# Side-chain preferences of a minibinder against a PilZ domain-containing protein

The target was a PilZ domain-containing protein from Acidobacteriota, or possibly one domain of it. The binding site lay mainly along a helix near its C-terminus, with a contribution from a loop.

Target sequence: MSERKIRAYVDIPTHLGPDVTMNQTITNISLSGCLVITGTQLNVGSTLSLSIPVSGGKLLRLKGRVVREHRQDGYGIGFEEMPDKDRRELALLIAETDERELT

Starting 81-residue minibinder: QSEAERRGLASRRVIFRLIYLLVLLEMFDKKNAKRKISPAERRRMADRIAEFVLRYARKKKIPITREEILDAILRAFEELQ

Predicted starting complex, target first:
Amino acid sequence: MSERKIRAYVDIPTHLGPDVTMNQTITNISLSGCLVITGTQLNVGSTLSLSIPVSGGKLLRLKGRVVREHRQDGYGIGFEEMPDKDRRELALLIAETDERELT
Amino acid sequence: QSEAERRGLASRRVIFRLIYLLVLLEMFDKKNAKRKISPAERRRMADRIAEFVLRYARKKKIPITREEILDAILRAFEELQ
């Protein structure tokens, strides 16, 4: 297998900003994107920030772009370029989320 | 199996999944640039990943050796080529 995509389904309280003020559920998270379930109407093509709680009481801030609508209240988010340290934190989040389910 | 054994196995699975994701990140950027990764560059990538993963494993008290980490990194490189 020349390429492998990794996806994780997570229920993580997030604070979508600056254009979103409520905690949202993130599911289907991967290194390249995620699915956000929100009652807030988002526009395809717009950019947003996600603040995702990670270990140690820290927040991982990611920039993303709404790439599609998914069902009635879900949106596919494509992550934009981020620093290497944030990419490593994202990888750790994904790996730990699966471990949490297994325990 | 005891609960402690299940948690130990699950913790090691986190380590191997983390390794795979970190290798994927390195390989994906290089493939998008469509350039070959030299043996020296691959060694530097492996050392950086191993250092990060080993530090995490020690912090979480997950029983794994540097040799096991390096073996997993090399396998991930082979799989993702």

On the target helix, apolar A91, L92, I94 and A95 lay between basic R87 and R88 and acidic E96, D98 and E99, while the loop supplied L31. All structures and binding outcomes were computed, not measured. Each candidate was made from, and compared with, the best design so far, termed the baseline. Mutated positions refer to the binder.

## The first binder helix

Given L to F at position 24 and L to I at 25, the model expected improved binding. Both positions still touched target L31, and 25 also retained target R87, so reshaped apolar side chains may simply have fitted better. Both mutations entered the baseline.

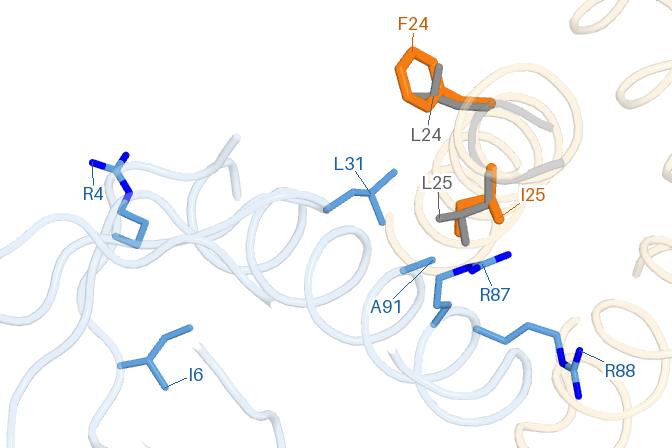
Binder positions 24 (L to F) and 25 (L to I) near target L31 and R87, with old side chains gray, new ones orange and target residues blue. Here and below, any dashes link polar atoms that lie close in one sampled model; the discussion ignores those that don't recur across predictions.

The predicted outcome for L to F at position 21 and D to E at 29 was a large loss. Binder E29 preserved the salt bridge to target R87, but F21 gave up target L31 and A91, keeping I94 and A95. The rigid ring may have fitted poorly.

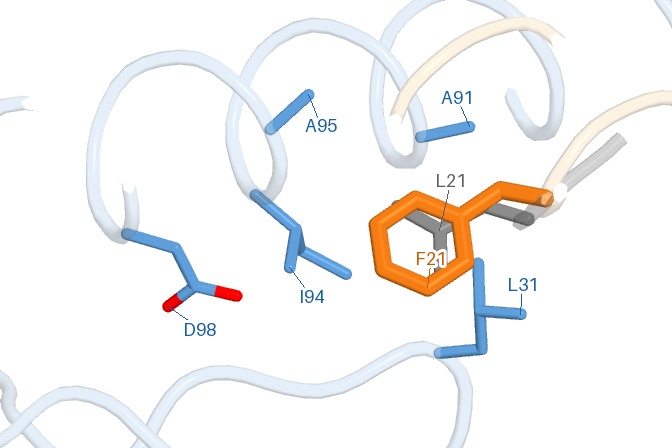
L to F at position 21, with target L31, A91, I94 and A95.

The computed effect of A to R at position 10 and R to K at 17 was an improvement. Position 10 rested against target E99 before and after. Binder K17 kept arginine's contact with target A95 and salt bridge to D98, and added a bridge to E99, plausibly complementing this acidic patch better. Both mutations were carried forward.

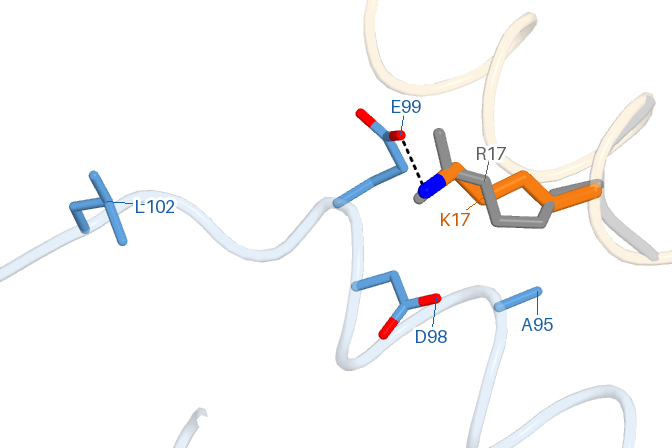
R to K at position 17, with target A95, D98 and E99.

## The second and third binder helices

With R to N at position 48 and E to Q at 67 in place, predicted binding stayed about level. Neither position steadily touched the target in either form, and the baseline was retained.

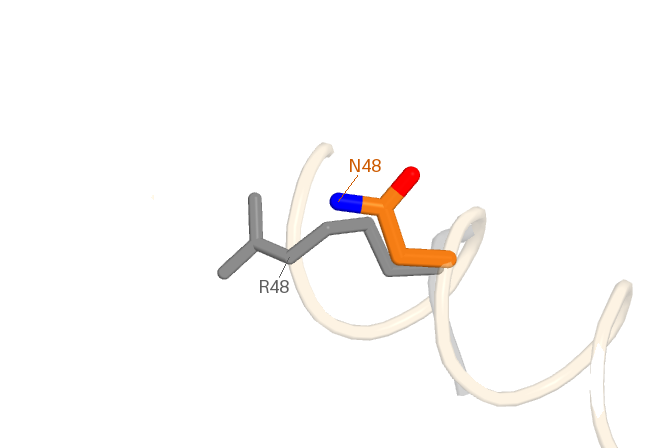
R to N at position 48, with no target residue near enough to draw.

## Contacts along the target helix and loop

After K to Q at position 17 and F to R at 24, modelled binding deteriorated. Neutral binder Q17 formed neither salt bridge and touched only target A95, while charged R24 lost hold of target L31. Either could have been responsible.

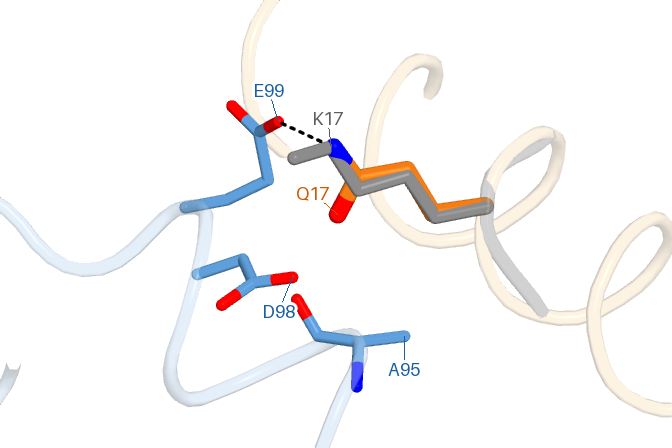
K to Q at position 17, with target A95, D98 and E99.

Given Q to M at position 1 and V to T at 14, the model expected greatly diminished binding. Position 1 made no steady contact either way. Binder V14 had nestled against target A95, E96 and E99; threonine kept the first two and hydrogen-bonded to E99, but binder R13 and K17 lost their salt bridges to that glutamate.

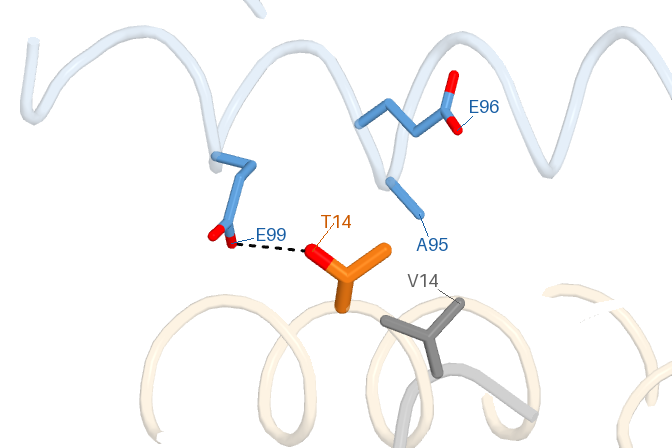
V to T at position 14, with target A95, E96 and E99.

For K to M at position 17 and L to I at 18, the predicted outcome was a large loss. Uncharged binder M17 touched target A95 and D98 without salt bridges, and I18 exchanged target A91 for A95 while keeping L92. Binder R10 gained a bridge to target E99, but R13 lost one.

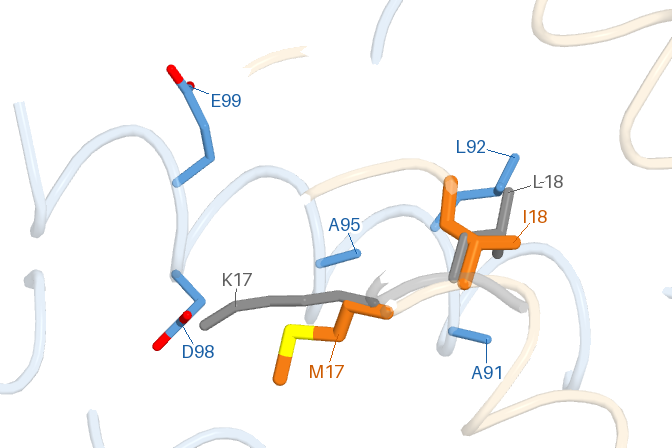
K to M at position 17 and L to I at 18, with target A91, L92, A95, D98 and E99.

The effect of V to T at position 14 and K to A at 30 was a steep reduction in computed binding. Position 30 had no steady contact before or after, whereas binder T14 and R13 both lost target E99. Replacing a methyl group with a hydroxyl may have disturbed the local packing.

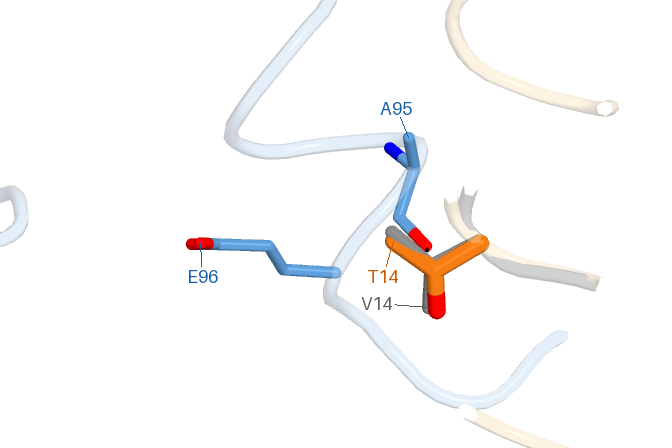
V to T at position 14, with target A95 and E96 and the old binder overlaid on the new pose.

With V to F at position 14 and D to Q at 29 in place, predicted binding fell sharply. Binder F14 added target L92 to valine's contacts, yet R13 lost target E99, perhaps displaced by the bulkier neighbour. Neutral binder Q29 only grazed target R87, forfeiting the salt bridge.

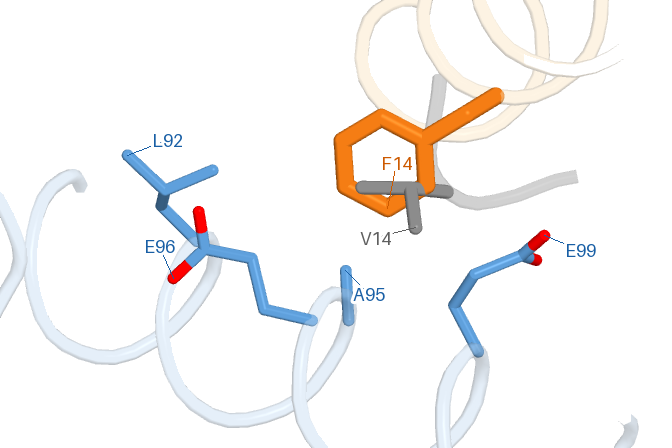
V to F at position 14, with target L92, A95, E96 and E99.

Modelled binding after V to T at position 14 and D to E at 29 deteriorated greatly. Binder E29 kept the bridge to target R87 and reached L31. However, binder T14 no longer rested on target E99, and K17 lost its bridge to that residue.

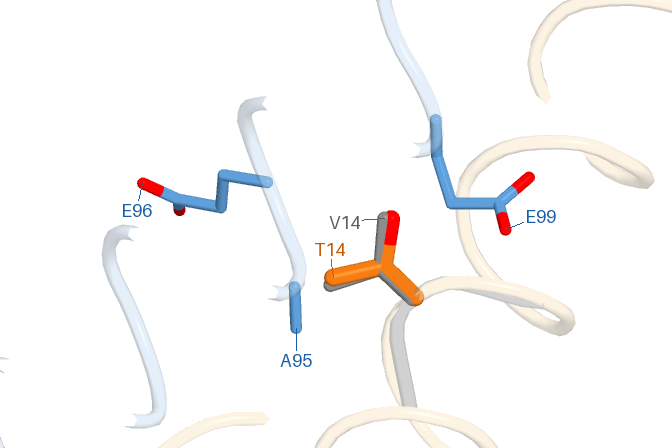
V to T at position 14, with target A95, E96 and E99.

Given R to H at position 13 and I to E at 25, the model expected much weaker binding. Binder H13, shorter and largely neutral, lost arginine's bridge to target E99. Binder E25 gained a bridge to target R87, but both it and F24 left target L31, suggesting that the new ion pair was insufficient compensation.

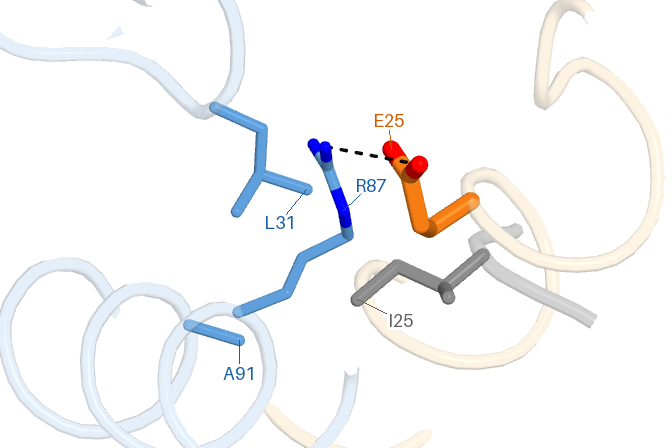
I to E at position 25, with target L31, R87 and A91.

The predicted outcome for R to V at position 13 and Y to W at 56 was a large loss. Binder V13 touched target E99 but had no charge to pair with it. In the second helix, binder W56 kept target L92 but lost tyrosine's packing and hydrogen bond with E96.

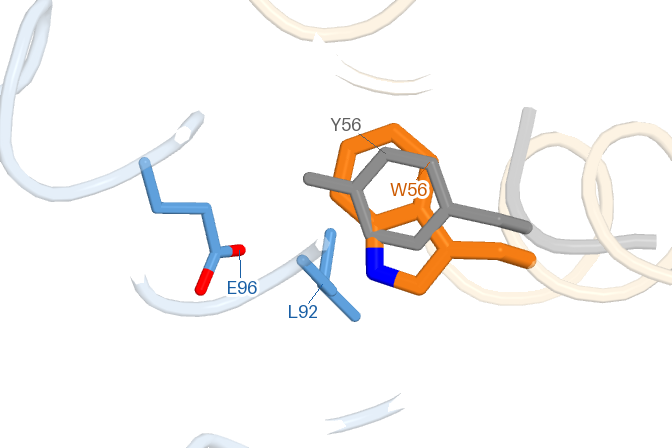
Y to W at position 56, with target L92 and E96.

The computed effect of L to M at position 21 and L to Q at 22 was a severe reduction in binding. The leucines had covered target L31, A91 and I94, and target R88, respectively. The new complex could not be placed reliably, so its contacts offered no explanation.

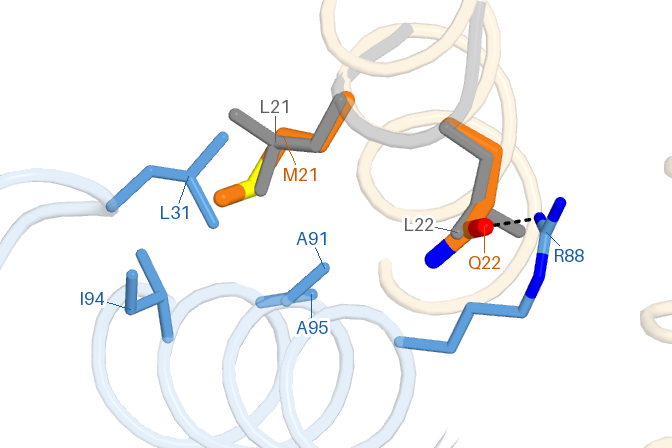
L to M at position 21 and L to Q at 22, with target L31, R88, A91, I94 and A95.

With L to M at position 21 and D to P at 29 in place, predicted binding fell. Binder M21 traded target L31 for A95, and P29, uncharged and ill-suited to helices, scarcely reached target R87. This milder loss hinted that binder Q22 had contributed to the preceding one.

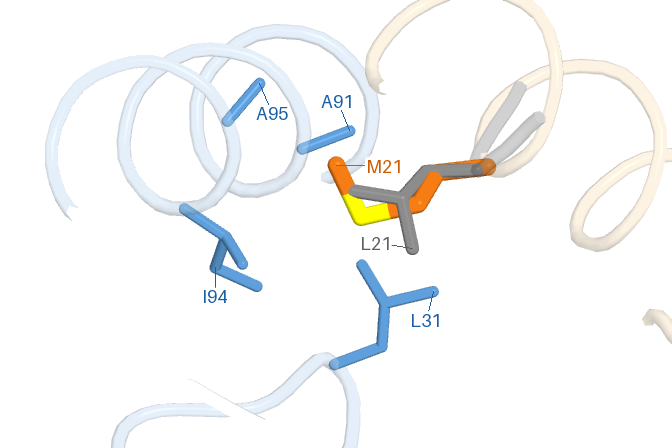
L to M at position 21, with target L31, A91, I94 and A95.

After V to T at position 14 and F to Y at 52, modelled binding deteriorated greatly. Position 52 stayed against target R88. Binder T14 again hydrogen-bonded to target E99 while R13 and K17 lost their bridges to it. Though never tested alone, threonine accompanied a large loss with every partner mutation, making it the likely cause.

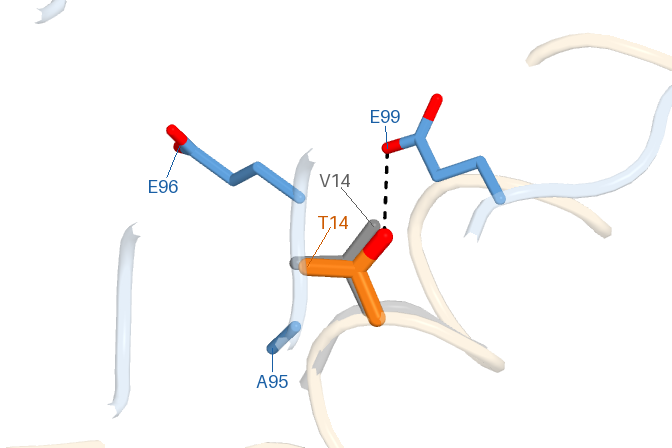
V to T at position 14, with target A95, E96 and E99.

Given L to S at position 18 and Y to D at 56, the model expected greatly diminished binding. Binder S18 only brushed target A91 and L92, and D56 lost target E96 and scarcely met L92. These small polar residues probably left the apolar surface poorly covered.

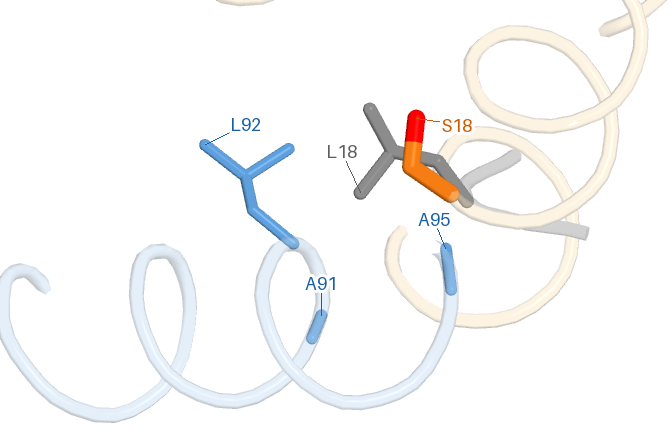
L to S at position 18, with target A91, L92 and A95.

## The rim and the second binder helix

The predicted outcome for K to R at position 30 and K to E at 60 was essentially a wash. Position 30 still lacked steady contacts, and position 60 lost only glancing ones with target S55 and E96. The baseline was retained.

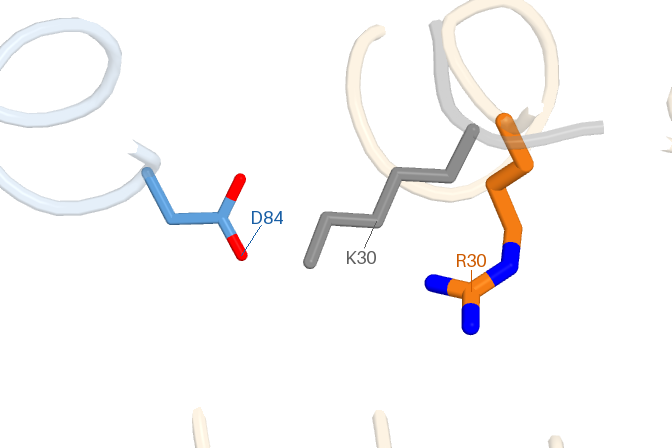
K to R at position 30, with target D84.

The computed effect of Y to F at position 56 and K to T at 60 was a reduction in binding. Binder F56 kept target L92 but lost E96, while T60 made no steady contact. Because position 60 had just tolerated charge reversal, the missing tyrosine hydroxyl was the likelier explanation.

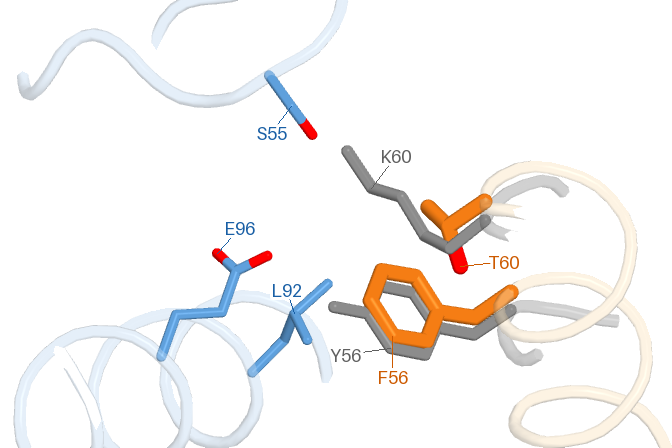
Y to F at position 56 and K to T at 60, with target S55, L92 and E96.

## The complete interface

The best design was the third candidate, carrying binder R10, K17, F24 and I25. It was predicted to bind far better than the starting design, with a confidently modelled interface.

Final sequence: QSEAERRGLRSRRVIFKLIYLLVFIEMFDKKNAKRKISPAERRRMADRIAEFVLRYARKKKIPITREEILDAILRAFEELQ

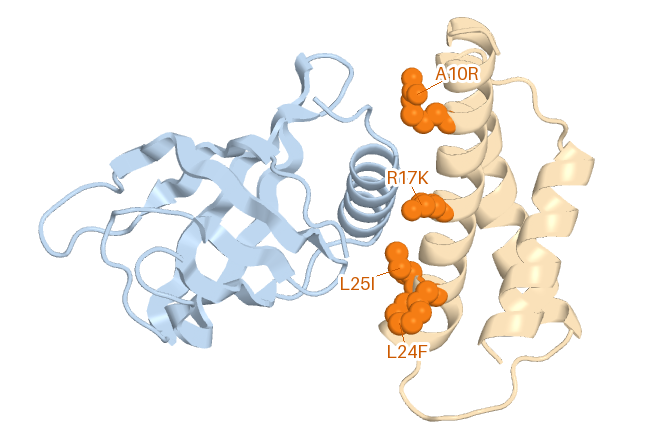
The final complex, with the target pale blue, the binder pale orange and side chains differing from the start as orange spheres.

Because mutations came in pairs, individual preferences remained inferences. The predictions favored an apolar stripe on the first binder helix: compact V14 against target A95, leucines at 18 and 21 over target A91, L92 and I94, L22 against target R88, and F24 and I25 on target L31. Complementary charges flanked it, with binder R10, R13 and K17 facing the acidic patch at target D98 and E99, and binder D29 pairing with target R87. The second helix contributed binder Y56, whose ring covered target L92 and whose hydroxyl could bond to E96.

The predictions disfavored polar substitutions within the stripe, phenylalanine at 14 or 21, loss of positive charge at 13 or 17, and replacement of binder Y56. Binder positions 30, 48, 60 and 67, with little or no target contact, appeared more tolerant.